Designing a nanobody against a plant PCI domain-containing protein

The target, a PCI domain-containing protein from flowering plants (Mesangiospermae), or possibly one domain of it: MDPKLTEVAQLFERFKAAFVRNDFDTCSNFLSQLKVKLTEFGSLPPLFQDTPNAVKELTLARDIYEHAVVLSVKIEDQDAFERDFFQLKSYYVDARYVINCLN

The starting nanobody: QVQLQESGGGLVQAGGSLRLSCAVSGIDVGFYLMYWYRQAPGKQRELVAIIFVSGLTTYADSAKGRFTISRDNTKNTVYLQMDNLKPEDTAVYYCNAFNGNSEYWGQGTQVTVSS

Here is the predicted structure of the unmutated complex.
Amino acid sequence: MDPKLTEVAQLFERFKAAFVRNDFDTCSNFLSQLKVKLTEFGSLPPLFQDTPNAVKELTLARDIYEHAVVLSVKIEDQDAFERDFFQLKSYYVDARYVINCLN
Amino acid sequence: QVQLQESGGGLVQAGGSLRLSCAVSGIDVGFYLMYWYRQAPGKQRELVAIIFVSGLTTYADSAKGRFTISRDNTKNTVYLQMDNLKPEDTAVYYCNAFNGNSEYWGQGTQVTVSS
Repeated sequence: MDPKLTEVAQLFERFKAAFVRNDFDTCSNFLSQLKVKLTEFGSLPPLFQDTPNAVKELTLARDIYEHAVVLSVKIEDQDAFERDFFQLKSYYVDARYVINCLN
Repeated sequence: QVQLQESGGGLVQAGGSLRLSCAVSGIDVGFYLMYWYRQAPGKQRELVAIIFVSGLTTYADSAKGRFTISRDNTKNTVYLQMDNLKPEDTAVYYCNAFNGNSEYWGQGTQVTVSS
């Protein structure tokens, strides 16, 4: 298992635990860290590089951005909503596109 | 061809419940953002609920606590459970699928809530 991918996945589990209990300050802190770590993956938009873990990286990043969008709604931060939804859309271009990028 | 077919609308007394269904063919609902919108006479179409690809949900303020969006991937169907209905919920309800590029709409189902 890729250590970077494992680290991001574990941090996201901690984010989700805070998210479920509505600890939005903790969520925002973890989200900032997650976004920095996501920049280390070449498979993510816009590069879409072919990496050994591309599907897992793309799936994890999509789920992180989905939660980021919902967090922005819960804390009523319109600027964060717009930025995070713009990023999220890049992961929804097409599920088949993600698969095709790996062939 | 992609088709979204809403059903389950009708006439209901205030305080009552309805469950709307959106049966989908031509795409896999598990890969799309699935929405419920509604449009009352003389008003703009408004968002009611979203279910994300991960299963995460969110609601418009008017729907919170009363409406529940859900998805059954084995039936390729999205649902809207509407409880404690009010006359102001009277509208045509539309299902929508979006994946960042392609967008599909159903034809809508009428919900009428009498006082």

The site is mostly helical. Target residues Phe19, Val69, Val70, Val73, Phe85, Leu88 and Tyr92 offer hydrophobic surface, alongside polar Arg62, Asp63, Glu66, His67 and Lys89, with Val93 in a loop. Initially the binder engages mainly through its CDR2 loop, using Phe52, Val53, Ser54 and Leu56, while CDR1 contributes Leu33. Numbering runs sequentially along each chain and follows no antibody scheme. All structures and binding outcomes here are computer predictions, not measurements.

The first candidate changes binder phenylalanine 31 to leucine in CDR1 and phenylalanine 98 to aspartate in CDR3. Neither ring has a steady target contact. Computed binding goes up, and this becomes the running best, on which further mutations are made. Leu31 rests against target Asn100, while Asp98 has no consistent partner in this structure. Either mutation could be responsible.

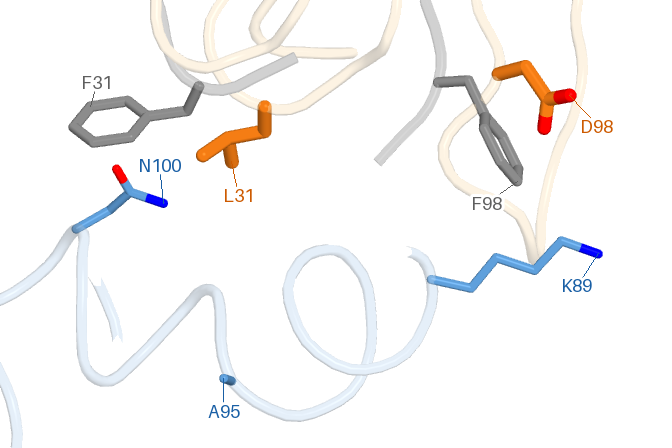
Phenylalanine 31 to leucine and phenylalanine 98 to aspartate, with old side chains gray, new ones orange, and target Lys89, Ala95 and Asn100 blue. Here and below, any dashes link polar atoms that lie close in one sampled model; the description keeps to bonds found in a majority of the models.

Next comes leucine 56 to isoleucine, at a CDR2 position touching target Glu66, His67 and Val70. The mutation is predicted to be beneficial and is kept. Ile56 holds those contacts and also reaches target Phe19, perhaps because its branching fits better here. Elsewhere, binder Ser54 meets target Asp63, and binder Asp98 forms a salt bridge with target Lys89.

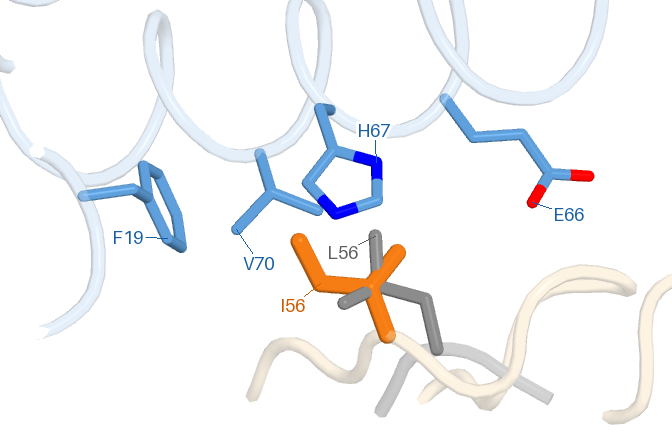
Leucine 56 to isoleucine, with target Phe19, Glu66, His67 and Val70.

The third candidate changes phenylalanine 52 to valine and serine 54 to valine. The ring lies against target Glu66, Val69, Val70 and Leu88, while the serine touches Asp63 and hydrogen-bonds to Glu66 through both backbone and side chain. Computed binding goes down sharply, and the running best stands. The binder cannot be placed reliably; losing a large hydrophobic ring and a hydrogen-bonding hydroxyl could each contribute.

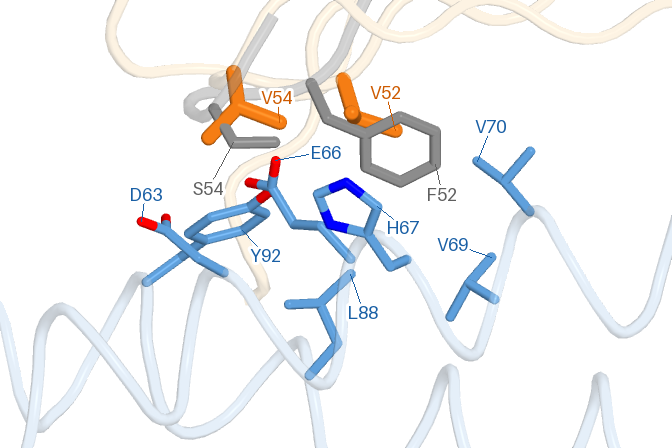
Phenylalanine 52 and serine 54 to valine, with target residues including Asp63, Glu66, Val69, Val70 and Leu88.

In CDR1, leucine 33 to isoleucine alters a residue that sits against target Phe85 and Tyr92. It is predicted to be neutral and is not adopted. Ile33 touches both rings, suggesting that either isomer can cover this aromatic patch.

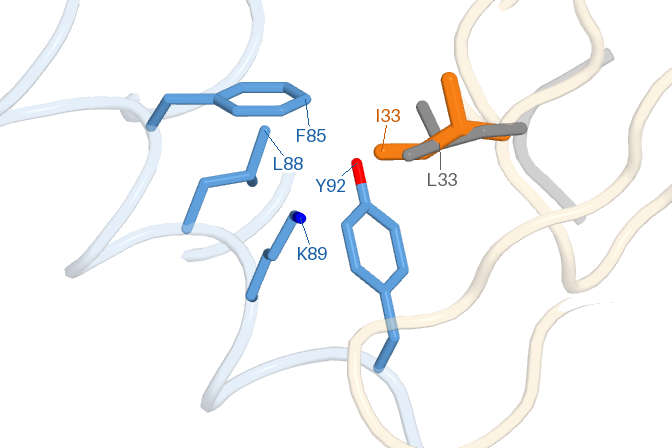
Leucine 33 to isoleucine, with target Phe85, Leu88, Lys89 and Tyr92.

Tyrosine 32 to methionine is then paired with threonine 58 to isoleucine. The tyrosine grazes target Arg96, and the threonine contacts target Val70. This candidate is expected to be a stronger binder and becomes the running best. Met32 has no steady partner, but Ile58 spans target Val70 and Val73. Extra hydrophobic contact is a plausible cause, although neither mutation is tested alone.

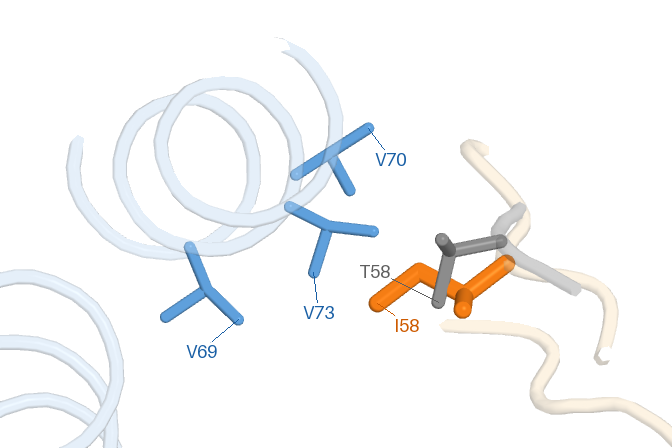
Threonine 58 to isoleucine, with target Val69, Val70 and Val73.

The sixth candidate combines leucine 33 to threonine, tyrosine 35 to phenylalanine and aspartate 98 to threonine. On the target, the leucine touches Phe85 and Tyr92, the tyrosine brushes Phe85, and the aspartate pairs with Lys89. The set is expected to hurt badly and is dropped. Thr33 hydrogen-bonds to target Tyr92, the other new residues lack steady contacts, and binder Phe52 loses target Val69. The hydrogen bond probably cannot repay the lost packing and salt bridge.

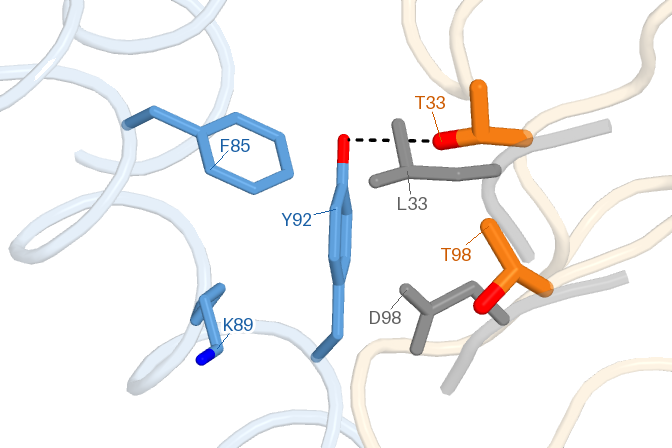
Leucine 33 and aspartate 98 to threonine, with target Phe85, Lys89 and Tyr92.

Now consider phenylalanine 52 to proline, isoleucine 58 to serine and glycine 100 to arginine. The first two cover the hydrophobic patch around target Val70; the CDR3 glycine skims target Lys89, Tyr92 and Val93. A much weaker binder is expected, so none is kept. No dependable bound structure emerges, though stripping hydrophobic surface from CDR2 is a reasonable suspect.

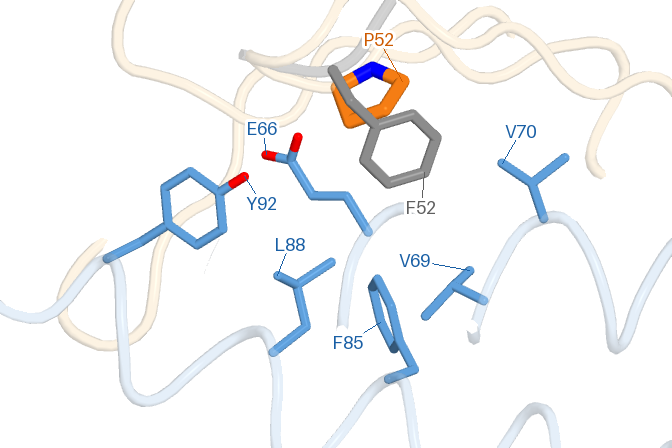
Phenylalanine 52 to proline, with target Glu66, Val69, Val70, Phe85, Leu88 and Tyr92.

The eighth candidate carries phenylalanine 52 to tryptophan, threonine 57 to arginine and glycine 100 to asparagine. The ring sits by target Val69, Val70 and Leu88, while the threonine only grazes Val70 and the glycine the area around Val93. The combination is predicted to be strongly deleterious and is discarded. Trp52 keeps the old partners, Arg57 finds none, and the new asparagine touches target Lys89 and Val93. However, binder Leu33 loses target Phe85, binder Ile58 loses target Val73, and the salt bridge breaks. Added bulk may shift the whole binder.

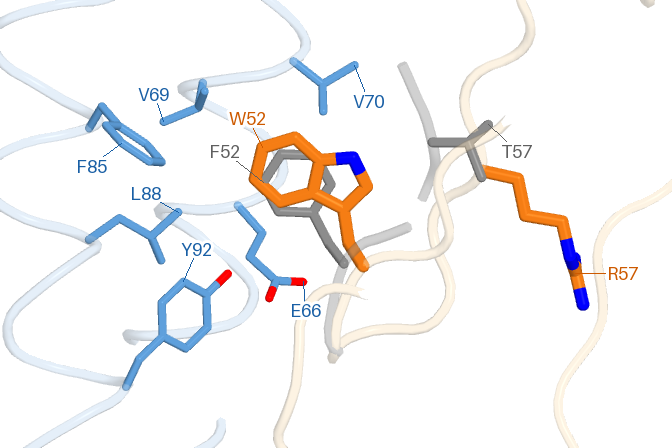
Phenylalanine 52 to tryptophan and threonine 57 to arginine, with target residues including Glu66, Val69, Val70 and Leu88.

Phenylalanine 52 to isoleucine comes next, with valine 53 to lysine and asparagine 99 to leucine. Beside the ring's hydrophobic patch, the valine touches target Arg62 and Tyr92 and hydrogen-bonds through its backbone to Glu66; the asparagine brushes target Tyr92 and Val93. Computed binding falls steeply, leaving the running best unchanged. The placement is too uncertain to read contacts, but losing the ring or putting lysine near positive Arg62 could be costly.

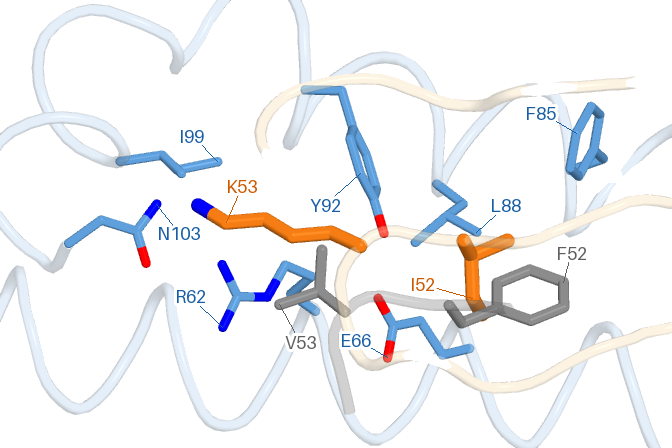
Valine 53 to lysine and phenylalanine 52 to isoleucine, with target residues including Arg62, Glu66, Leu88 and Tyr92.

The tenth candidate changes only tyrosine 35 to valine, at a position in light contact with target Phe85. This is expected to hurt and is not kept. Val35 has no steady target contact, presumably because it is too short.

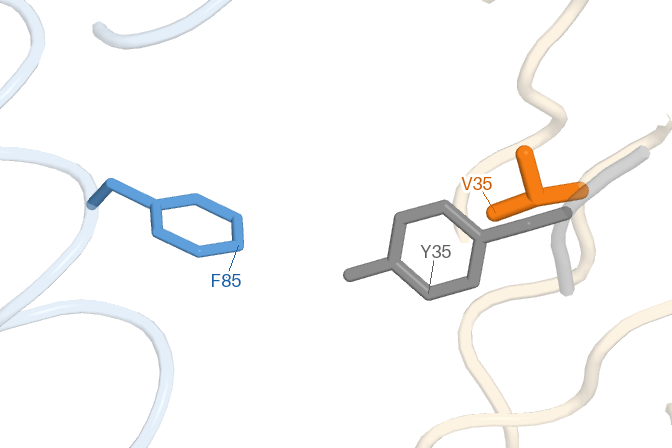
Tyrosine 35 to valine, with target Phe85.

Leucine 33 to isoleucine returns alongside phenylalanine 52 to proline. The leucine covers target Phe85 and Tyr92, and the ring covers Glu66, Val69, Val70 and Leu88. The pair is predicted to be highly deleterious and is set aside. There is no trustworthy bound structure, but Ile33 alone was neutral earlier, which points to proline: it removes the aromatic ring and constrains the backbone.

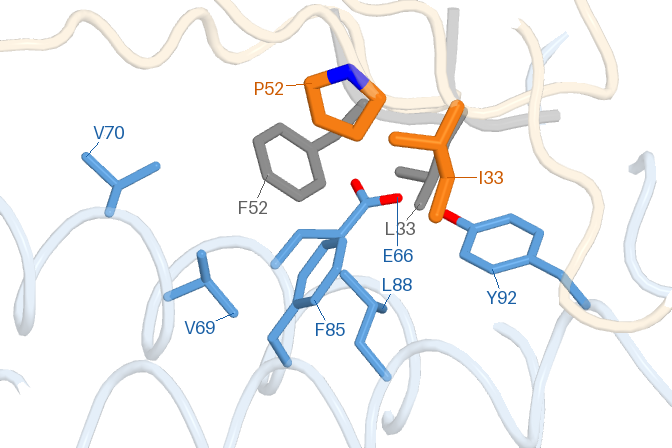
Phenylalanine 52 to proline and leucine 33 to isoleucine, with target Glu66, Val69, Val70, Phe85, Leu88 and Tyr92.

Glycine 100 to tyrosine adds a side chain where the binder skims target Lys89, Tyr92 and Val93. Computed binding goes down, so glycine stays. Tyr100 lies against target Lys89 and Val93, contacts that do not explain the decline. The loop may need glycine's flexibility or small size.

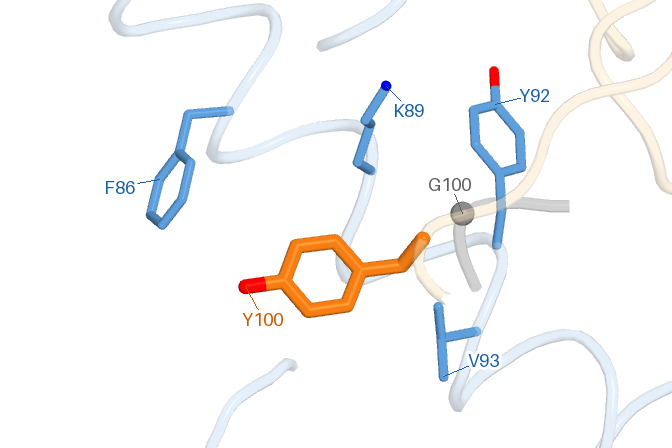
Glycine 100 to tyrosine, with target Phe86, Lys89, Tyr92 and Val93.

The thirteenth candidate changes tyrosine 35 to leucine and isoleucine 56 to lysine. The tyrosine grazes target Phe85; the isoleucine now touches target Phe19, His67 and Val70. It is expected to be a far weaker binder and is dropped. Leu35 still grazes Phe85, but Lys56 loses Phe19, and binder Ser54 loses target Asp63. Binder Asp98 gains contact with target Lys89, and binder Asn99 a backbone hydrogen bond with target Val93. A charge on hydrophobic surface may outweigh these gains, though losing Tyr35 could matter too.

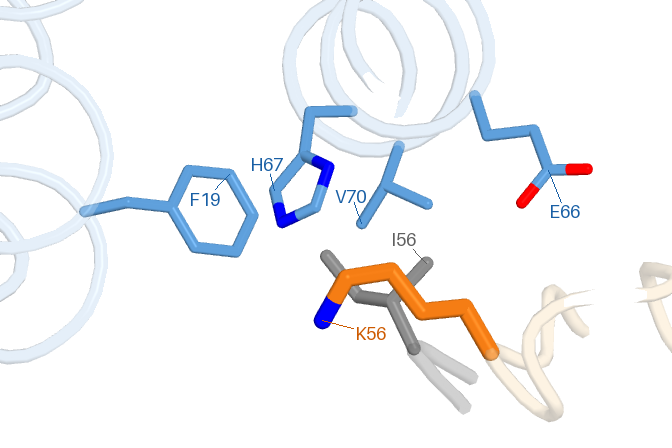
Isoleucine 56 to lysine, with target Phe19, Glu66, His67 and Val70.

Leucine 31 to aspartate is tried with phenylalanine 52 to isoleucine. The leucine now just brushes target Tyr92, while the ring occupies its patch around target Val69 and Leu88. Computed binding drops a long way, and neither is retained. The complex cannot be modelled with confidence, as with the earlier Ile52 candidate, suggesting that hydrophobicity alone does not replace the ring.

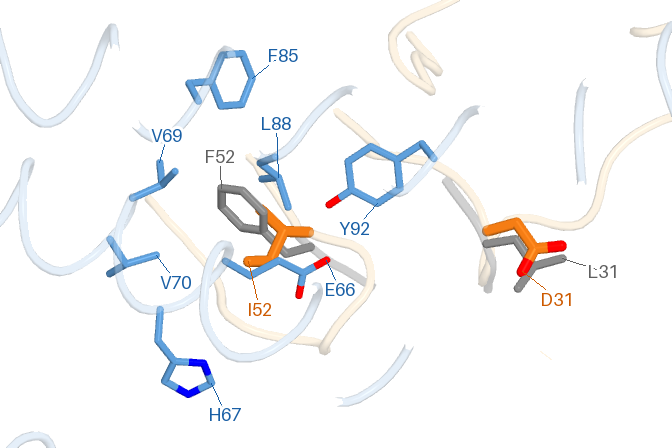
Phenylalanine 52 to isoleucine and leucine 31 to aspartate, overlaid on the earlier design's pose, with target residues including Glu66, Val69, Val70, Leu88 and Tyr92.

The fifteenth candidate combines isoleucine 56 to leucine, asparagine 101 to isoleucine and glutamate 103 to asparagine. The isoleucine contacts target Phe19, His67 and Val70; in CDR3, the asparagine grazes target Val93 and the glutamate has no steady partner. Together they are expected to help, giving a new running best. Leu56 keeps the same partners, Ile101 settles against Val93, and binder Asn103 remains unengaged. Binder Leu33 and Asp98 gain packing against target Lys89, as Tyr35 does against target Phe85, while Ser54 loses target Asp63. Since isoleucine was preferred at 56 earlier, the gain plausibly comes from CDR3, but no mutation is isolated.

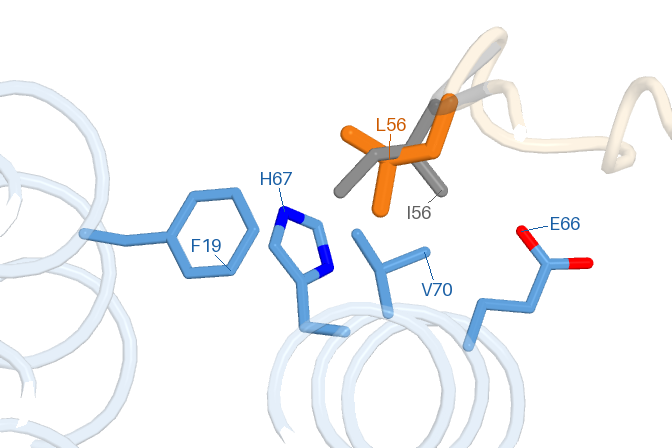
Isoleucine 56 to leucine, with target Phe19, Glu66, His67 and Val70.

Leucine 33 to isoleucine is now paired with asparagine 99 to tyrosine. The leucine touches target Phe85, Lys89 and Tyr92, and the asparagine lightly meets Tyr92 and Val93. The pair is predicted to be deleterious and is not adopted. Ile33 loses Lys89, whereas Tyr99 reaches target Tyr92, Val93 and Asp94, and binder Gly100 gains a backbone hydrogen bond to Tyr92. Added contacts need not improve computed binding, and these do not reveal which mutation is responsible.

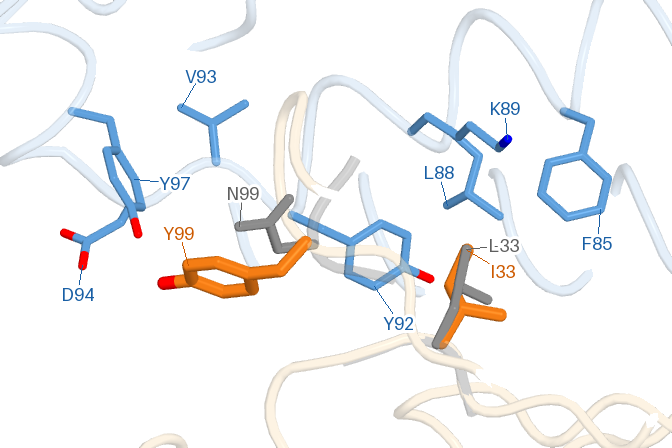
Leucine 33 to isoleucine and asparagine 99 to tyrosine, with target residues including Phe85, Lys89, Tyr92, Val93 and Asp94.

Another candidate changes phenylalanine 52 to tyrosine and aspartate 98 to tryptophan. The ring contacts target Glu66, Val69, Val70 and Leu88, and the aspartate pairs with target Lys89. A much weaker binder is expected, and the running best stands. No reliable placement is found. Burying a hydroxyl and removing the salt bridge's negative charge are both possible costs.

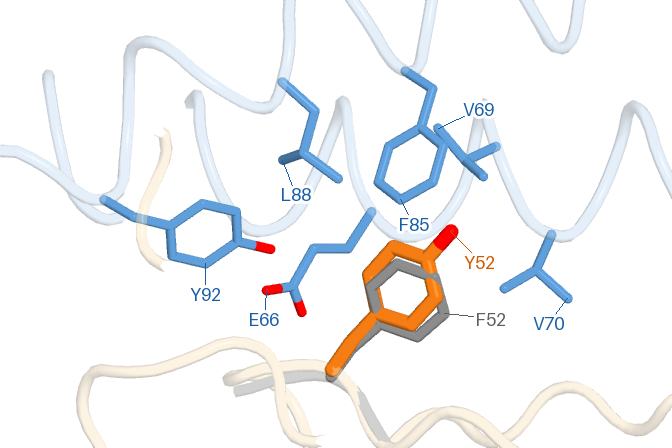
Phenylalanine 52 to tyrosine, overlaid on the earlier design's pose, with target residues including Glu66, Val69, Val70 and Leu88.

Leucine 56 to threonine comes with aspartate 98 to glutamate. The leucine lies against target Phe19, His67 and Val70, and the aspartate against target Lys89. These mutations are expected to hurt greatly and are not kept. Thr56 touches target Glu66 and Val70 but loses Phe19 and His67; Glu98 preserves the salt bridge without the close packing. Reduced hydrophobic cover is a likely cause, though the longer acid may contribute.

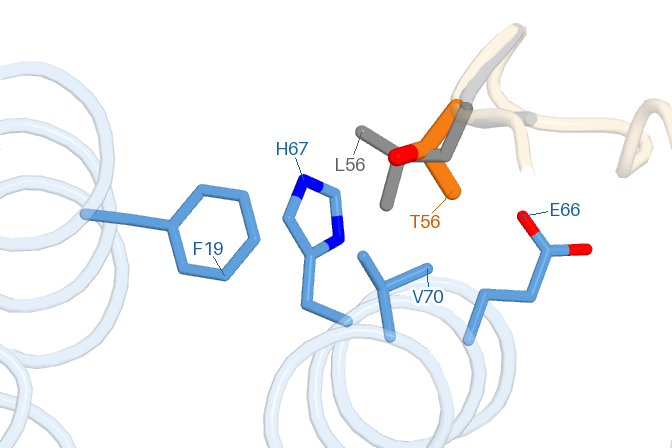
Leucine 56 to threonine, with target Phe19, Glu66, His67 and Val70.

The overall best is the fifteenth candidate, which has a confidently modelled interface and is expected to be a far stronger binder than the start. It carries Leu31, Met32, Ile58, Asp98, Ile101 and Asn103, with position 56 back at leucine.

Its sequence: QVQLQESGGGLVQAGGSLRLSCAVSGIDVGLMLMYWYRQAPGKQRELVAIIFVSGLTIYADSAKGRFTISRDNTKNTVYLQMDNLKPEDTAVYYCNADNGISNYWGQGTQVTVSS

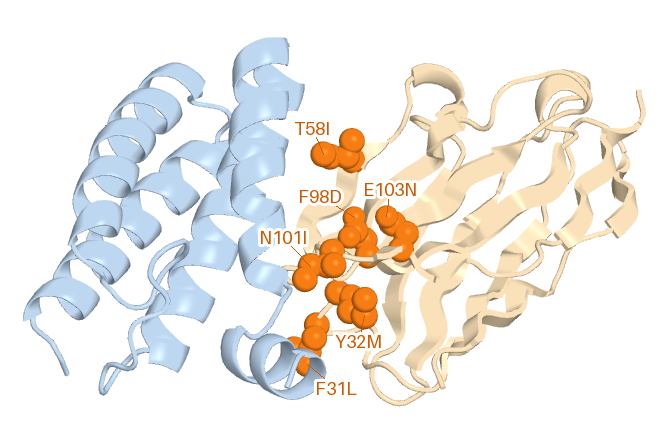
The final complex, with the target pale blue, the binder pale orange, and side chains that differ from the start as orange spheres.

The predictions favor a binder anchored by CDR2, with phenylalanine at 52 against target Val69, Val70 and Leu88, and with Val53 and Ser54 hydrogen-bonding to target Glu66. They favor leucine or isoleucine at 56 for target Phe19, His67 and Val70, and isoleucine at 58 for target Val70 and Val73. Around this anchor, binder Leu33 and Tyr35 cover the aromatic patch of target Phe85 and Tyr92, a short acid at 98 pairs with target Lys89, and isoleucine at 101 meets target Val93.

They disfavor replacing binder Phe52, even with another aromatic, as well as polar or charged residues at 33 and 56, a small side chain at 35, bulk at 100 and removal of the acid at 98. Only the warnings at 35 and 100 rest on single mutations; the others are inferred from combinations.